Designing an antibody Fv against a Bacillota cupin

The target is a cupin from Bacillota: MSIEPEVTIARKKDGLRLTSSNDVFVVEPLFQTHGSMEFYRGYIQPLGQYFSEAHQHGVIEYVTVMAGRLTVEVDGNTYHLDEHDSIRFRADRSHKYVNPSETLTILHFVISYNNR

The starting Fv is: VH: DVQLQESGPSLVKPSQTLSLTCSVTGDSITSDFWSWIRKFPGNRLEYMGYVVYTGAALYNPSLKSRISITRDTSKNQYYLDLNSVTTEDTATYYCANWNFQYWGQGTLVTVSA VL: DIVLTQSPATLSVTPGNSVSLSCRASQSIKSALHWYQQKSHESPRLLIKYASSRVSGIPSRFSGSGSGTDFTLSINSVETEDFGMYFCQQDYSNPYTFGGGTKLEIK

Structure prediction before any mutation:
Amino acid sequence: MSIEPEVTIARKKDGLRLTSSNDVFVVEPLFQTHGSMEFYRGYIQPLGQYFSEAHQHGVIEYVTVMAGRLTVEVDGNTYHLDEHDSIRFRADRSHKYVNPSETLTILHFVISYNNR
Amino acid sequence: DVQLQESGPSLVKPSQTLSLTCSVTGDSITSDFWSWIRKFPGNRLEYMGYVVYTGAALYNPSLKSRISITRDTSKNQYYLDLNSVTTEDTATYYCANWNFQYWGQGTLVTVSA
Amino acid sequence: DIVLTQSPATLSVTPGNSVSLSCRASQSIKSALHWYQQKSHESPRLLIKYASSRVSGIPSRFSGSGSGTDFTLSINSVETEDFGMYFCQQDYSNPYTFGGGTKLEIK
């Protein structure tokens, strides 16, 4: 049942970066467990925004604001998050992230493939 | 419910600054982002920019050196200033929230000598 | 800037018939495409968000489809109240842009 290494470390200096076409949203994969979850660090430039298409059916996304502020739009509703706030939403629908401030926003987010 | 109303002059001379006010009722302007849009003769719509609840603004690059969008939370109003206008700035100006769910009725501003 | 091209510019229809309005983007905008109706002397009214999500209170005869660069607004059984201008708009990237509009008029 448990087939994973006991301990793994994602070093900042060794990480990959995935960027949006205009460098507004930068994503660093931290951990990925096949078919179960993906864990990322994200950066959104001041006043930047990023549109995400729906993920696979049943996917849930958890987001924590590690620095700055975040606005999330999903299902036609808008949610404003302060530093260290977290949000959980069904990510199998379109959603948008916005940095509503003039400082960098840093996020941690988890994409969960809850196959129940 | 949320209502938006534009106000300001209907006539502005070339080279002057066009200044408009949007009054918001039914919600605090700190609960959303607020936009200005204009509709030219011939039905072309142009997004001008928005101000976020923190007071920062993002502008259409085509207007970048001439535009300012600001707000006054105590009056529940936000503002458009467009400098150095020409006759090509003649349009109906709308205020709207960020995702364009709520719109004002629009105000026609004519730029003419 | 992302250019949105709407066609046709004018569409004449007899009430009761169905129509489709086209919006094409100059580059992929995924599903970040929204549709608005504007009748004479009125402000724009949001109909469809994110290509296909009908806004609460909009009649079910309105529907949207498409992704990437090609989008369609469909109106089944057009009613007399539906005549007016229709605009598409993208918020994929700044600056947000609108299409040139399609005028829906009685035949």

All structures and binding outcomes here are predicted by computation, and none is measured. Antibody residues are marked HC or LC and numbered sequentially along each chain; unmarked residues are the target's.

The first mutant combines HC Y53->H, HC T54->A and LC S31->G. HC Y53 lies against H80 and P100, HC T54 hydrogen-bonds to the P100 backbone, and LC S31 grazes F51, E53 and S94. What is the predicted consequence for binding? Decline. The complex cannot be modelled reliably, and no single substitution can be blamed.

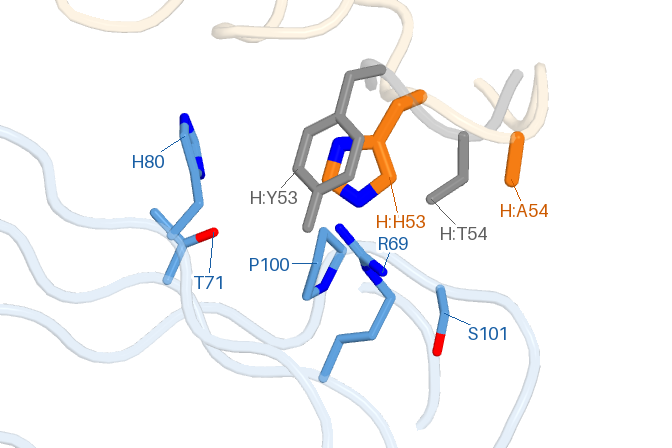
HC Y53->H and HC T54->A near H80 and P100, with old side chains gray, new ones orange and target residues blue. In every panel, a dashed line is a polar contact in that particular model; the text counts only contacts that most of the models share.

Next come HC F33->L, HC Y53->F and LC Y96->V. HC F33 rests on T71, H80, V98 and P100, HC Y53 on H80 and P100, and LC Y96 hydrogen-bonds to Q49. Would you estimate that these strengthen, weaken or preserve binding? They weaken it greatly, by this estimate. No dependable pose emerges; losing aromatic surface and hydroxyls together may be the cause.

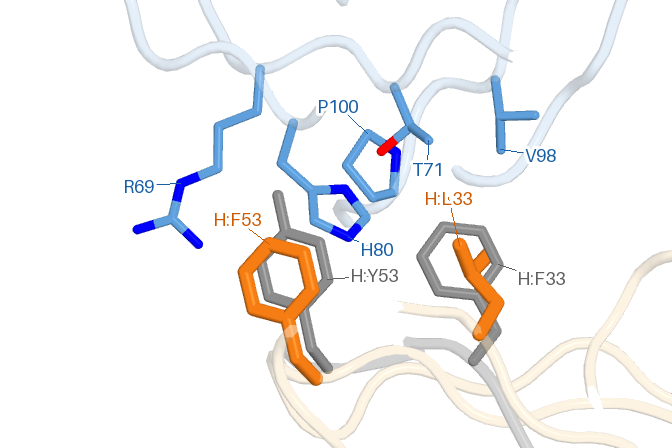
HC F33->L and HC Y53->F near T71, H80, V98 and P100.

LC S31, in CDR-L1, only brushes F51, E53 and S94. After LC S31->N, is the Fv predicted to attach better? No, about as before. The asparagine touches F51 and hydrogen-bonds to S94 and, through its backbone, E53. LC K30 loses its bond to Y50, perhaps cancelling the gain.

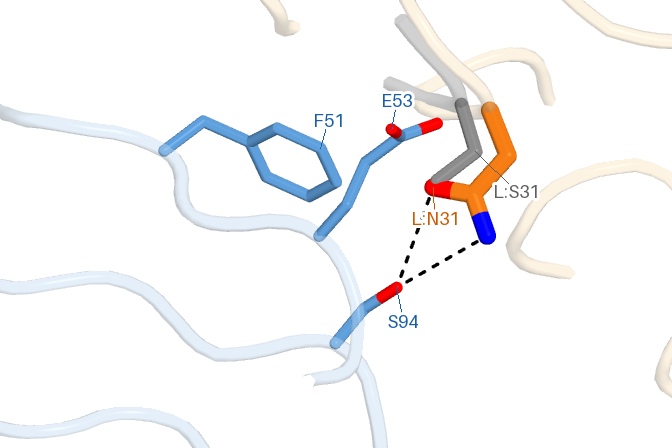
LC S31->N beside F51, E53 and S94.

HC T54->I replaces the CDR-H2 threonine bonded to the P100 backbone. What is the predicted change? None. Isoleucine gives up that bond but leans on R69 and S101, apparently an even trade. The starting Fv remains the working design.

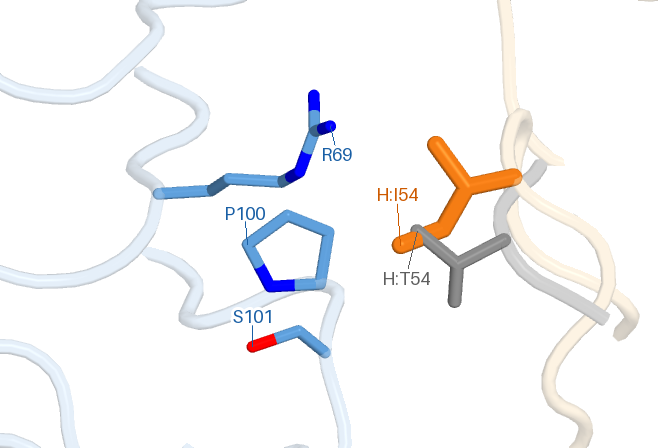
HC T54->I beside R69, P100 and S101.

HC F33, in CDR-H1, covers T71, H80, V98 and P100. Does HC F33->D strengthen, weaken or preserve binding? It weakens it severely, by this estimate. The Fv can no longer be placed with confidence. A short, charged side chain is probably a poor cover for this largely nonpolar patch.

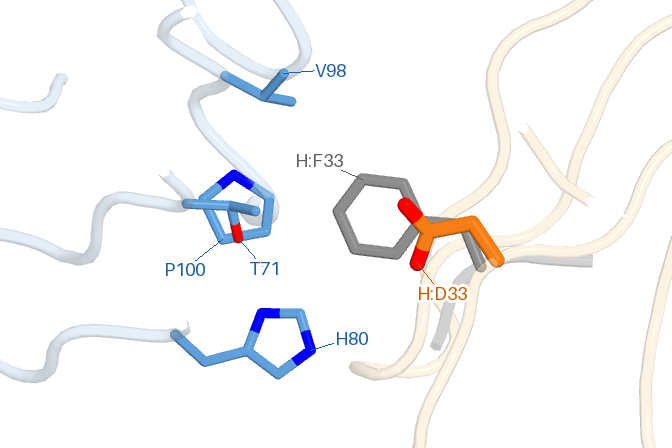
HC F33->D facing T71, H80, V98 and P100.

HC N99, in CDR-H3, hydrogen-bonds to E73. With HC N99->T, should we expect better attachment? Yes, it is predicted to attach better. Threonine hardly reaches E73, while the LC D91 backbone gains a bond to K96 and LC K30 loses its bond to Y50. These contacts do not clearly explain the gain. This becomes the working design.

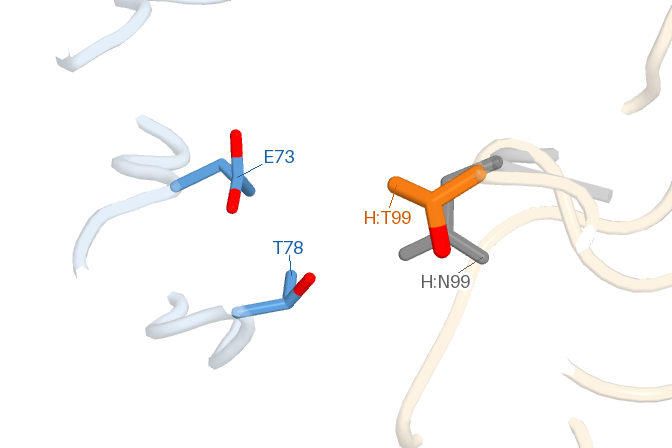
HC N99->T near E73 and T78.

Now HC T54->I and LC S31->N return, joined by LC Y92->G. In the working design, HC T54 touches R69 and bonds to the P100 backbone, LC S31 bonds to E53, and LC Y92 lies on F51. Which word describes the predicted result? Improvement.

The isoleucine meets R69 and S101, the asparagine bonds to E53 and S94, and the glycine makes little contact. New hydrogen bonds join LC K30 to the F51 backbone, and LC N94 and the LC D91 backbone to Q49, though HC V52 leaves L47. Glycine may let CDR-L3 settle closer, but it is not tested alone, so the credit is shared. All three substitutions are kept.

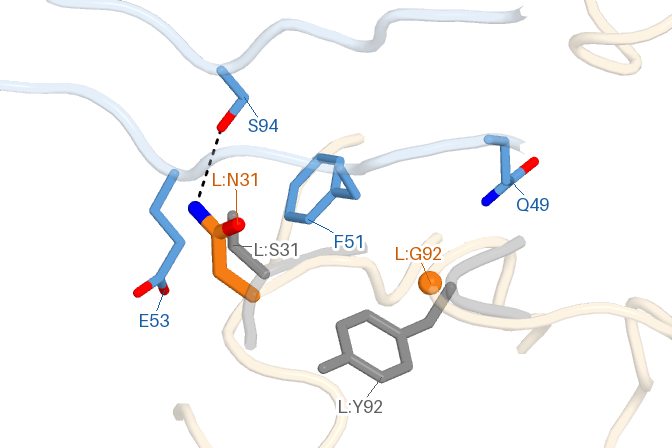
LC S31->N and LC Y92->G around Q49, F51, E53 and S94.

HC W98, in CDR-H3, spans E73, K96 and V98 and hydrogen-bonds to T78. What is your best estimate of binding after HC W98->F? Much weaker, the prediction says. Phenylalanine keeps only V98, and LC D91 and LC N94 lose their bonds to Q49, despite new HC contacts elsewhere. The site seems to need the breadth of the indole, and possibly its NH.

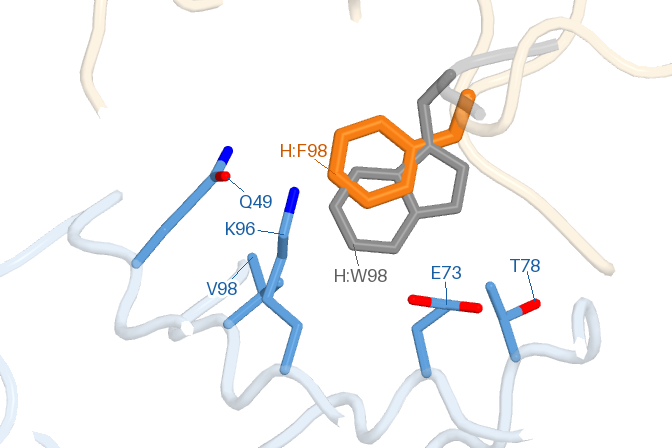
HC W98->F among E73, T78, K96 and V98.

HC V52, in CDR-H2, sits against P100. Does HC V52->T make the modelled Fv attach better? Yes, it does. Threonine, similar in shape, keeps that contact and adds a hydrogen bond to the P100 backbone, plausibly replacing the one HC T54 once made. HC Y53 gains a bond to R69, HC A56 shifts from L47 to S101, and the HC T30 backbone releases H80. The substitution joins the working design.

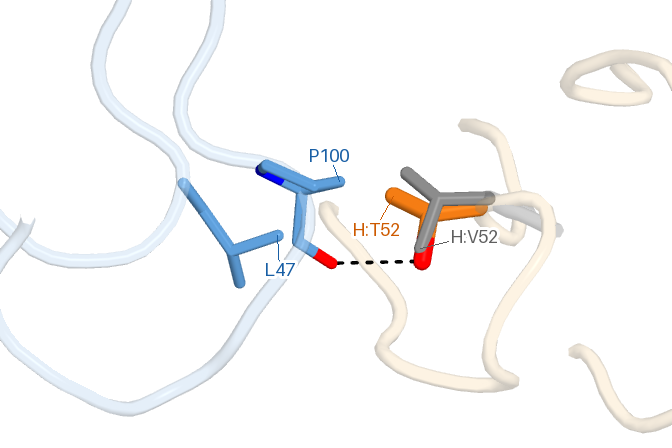
HC V52->T near L47 and P100.

LC D91, in CDR-L3, forms a salt bridge with K96, and its backbone bonds to Q49 and K96. What is predicted for LC D91->G? Decline. Only the backbone bond to K96 survives there. New contacts elsewhere apparently cannot make up for the lost charge pair and Q49 bond.

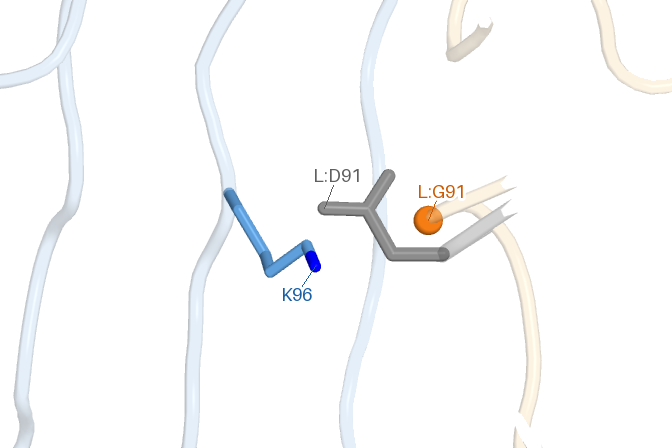
LC D91->G beside K96.

LC Y96, also in CDR-L3, lies against Q49 and hydrogen-bonds to it and to K96. Does LC Y96->R strengthen, weaken or preserve binding? It weakens it, by this estimate. Those contacts vanish, along with the LC G92 backbone bond to Q49. Arginine also puts a positive charge near K96, which likely repels it.

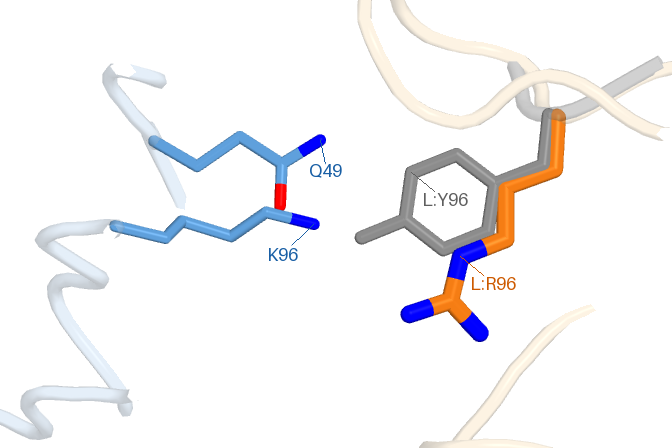
LC Y96->R near Q49 and K96.

Consider HC T52->I, HC A56->R and LC K30->V together. HC T52 bonds to the P100 backbone, HC A56 touches S101, and LC K30 bonds to the F51 backbone while lying along F51 and E53. Is attachment expected to improve? No, it is predicted to be far poorer. No trustworthy complex forms in the model. Lost hydrogen bonding or a crowding arginine could each contribute.

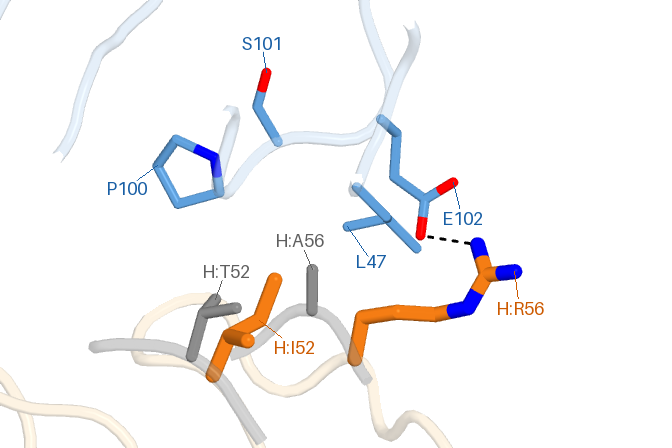
HC A56->R and HC T52->I near L47, P100, S101 and E102.

Another mutant carries HC D32->N, HC Y53->L and HC A57->L. HC D32 skims T78 and H80, HC Y53 bonds to R69 and rests on H80 and P100, and HC A57 grazes L47. What verdict fits the prediction? Decline. HC L53 keeps H80 and P100 but loses R69, and the other two remain peripheral. With contacts also gained elsewhere, including a salt bridge from LC K49 to E73, the cause is unclear.

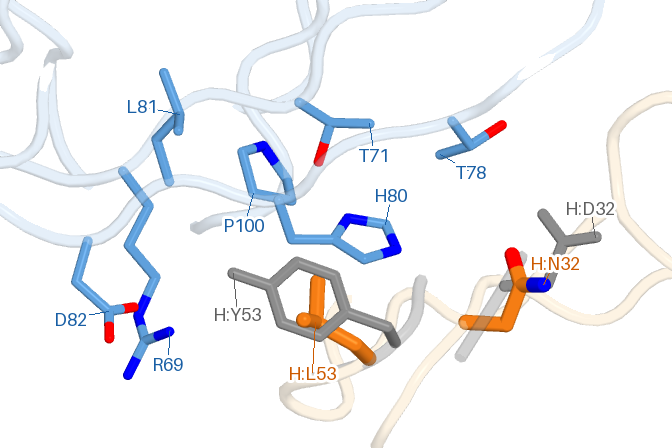
HC Y53->L and HC D32->N near R69, T78, H80 and P100.

Take LC K49->H, LC Y50->L and LC Y96->Q. The framework residue LC K49 has no lasting contact, LC Y50 lies on F51 and S94 and bonds to E73, and LC Y96 bonds to Q49 and K96. Is binding strengthened, weakened or preserved? Preserved, by this estimate. Leucine still covers F51 and S94, histidine just reaches E73, and glutamine holds nothing steadily. The tyrosines' bonds seem dispensable in this combination, perhaps helped by LC N94 settling against Q49. The working design stays unchanged.

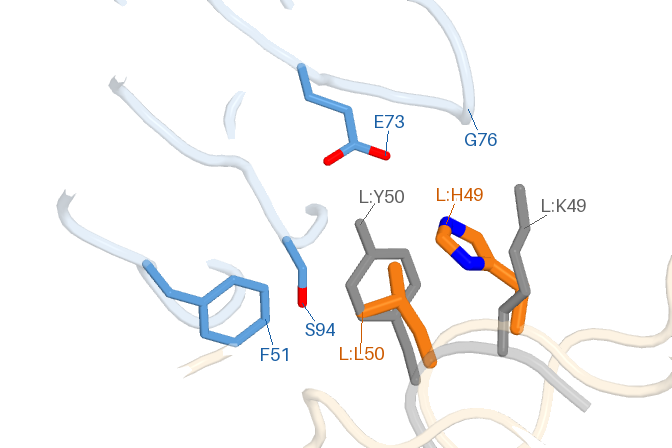
LC Y50->L and LC K49->H near F51, E73 and S94.

HC Y53->D replaces the tyrosine that bonds to R69 and rests on H80 and P100. Is the Fv predicted to attach better? No, much as before. Aspartate loses R69 and P100 but stays against H80 and hydrogen-bonds to it, which may compensate. The tyrosine is retained.

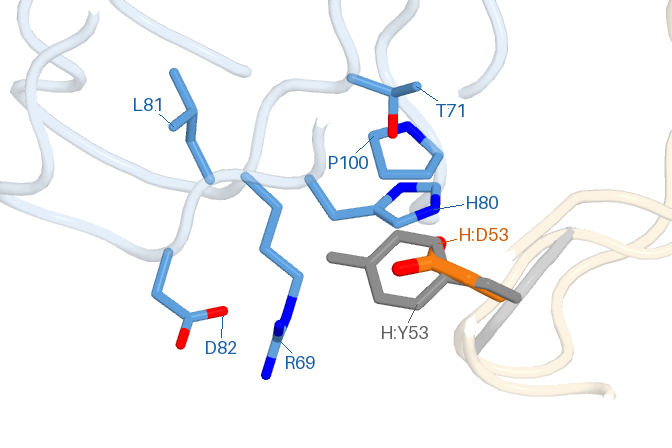
HC Y53->D near R69, H80 and P100.

LC D91->Y changes the residue that pairs with K96 and bonds to Q49 through its backbone. What is the predicted effect? Decline. Tyrosine reaches F51 and keeps the backbone bond to K96, but the salt bridge goes, as do the Q49 bonds from this position and LC G92. As with glycine, the missing negative charge is a likely reason.

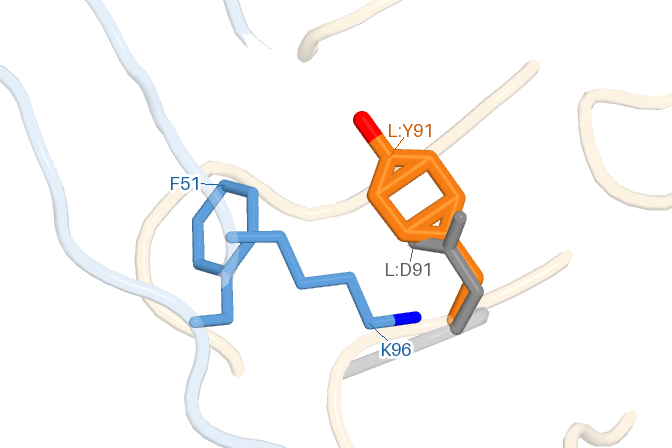
LC D91->Y beside F51 and K96.

HC D32, in CDR-H1, has only glancing contact with T78 and H80. Would HC D32->H strengthen, weaken or preserve binding? It weakens it, by this estimate. Histidine merely brushes H80, so the contacts offer little explanation; the aspartate may help shape its own loop.

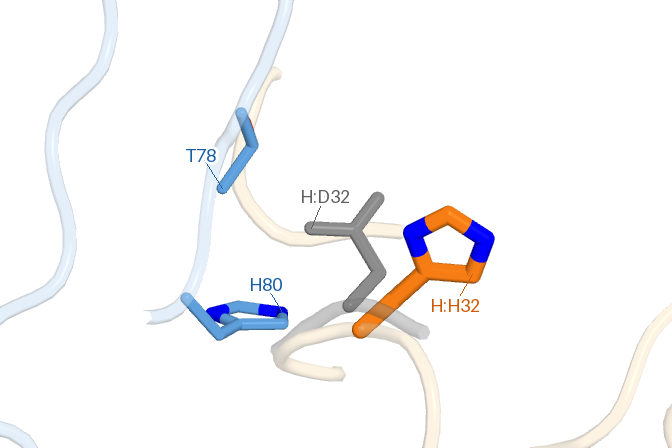
HC D32->H near T78 and H80.

The best design carries HC V52->T, HC T54->I, HC N99->T, LC S31->N and LC Y92->G. It has a confidently modelled interface and is predicted to bind far better than the start.

Its sequence is: VH: DVQLQESGPSLVKPSQTLSLTCSVTGDSITSDFWSWIRKFPGNRLEYMGYVTYIGAALYNPSLKSRISITRDTSKNQYYLDLNSVTTEDTATYYCANWTFQYWGQGTLVTVSA VL: DIVLTQSPATLSVTPGNSVSLSCRASQSIKNALHWYQQKSHESPRLLIKYASSRVSGIPSRFSGSGSGTDFTLSINSVETEDFGMYFCQQDGSNPYTFGGGTKLEIK

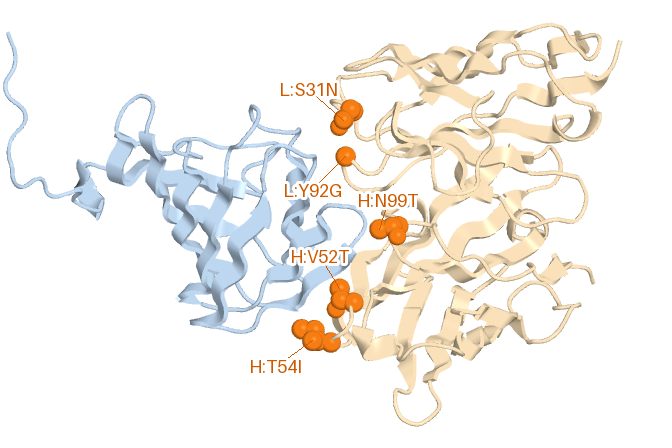
The final complex, with the target pale blue, the Fv pale orange and side chains that differ from the start as orange spheres.

The predictions favor large aromatics against the target's strands: phenylalanine at HC 33 over T71, H80, V98 and P100, and tryptophan at HC 98 across E73, T78, K96 and V98. They also favor a small hydroxyl side chain at HC 52 for the P100 backbone and aspartate at LC 91 to pair with K96. Threonine is preferred to asparagine at HC 99 and aspartate to histidine at HC 32, for less evident reasons. HC I54, LC N31 and LC G92 are favored as a set, accompanied by more hydrogen bonding to Q49 and the F51 backbone.

There is latitude at HC 53, which accepts aspartate, and at LC 49, LC 50 and LC 96, which accept histidine, leucine and glutamine together. The predictions argue against putting aspartate on the patch under HC F33, shrinking HC W98, removing the charge at LC 91, or bringing a positive side chain up to K96.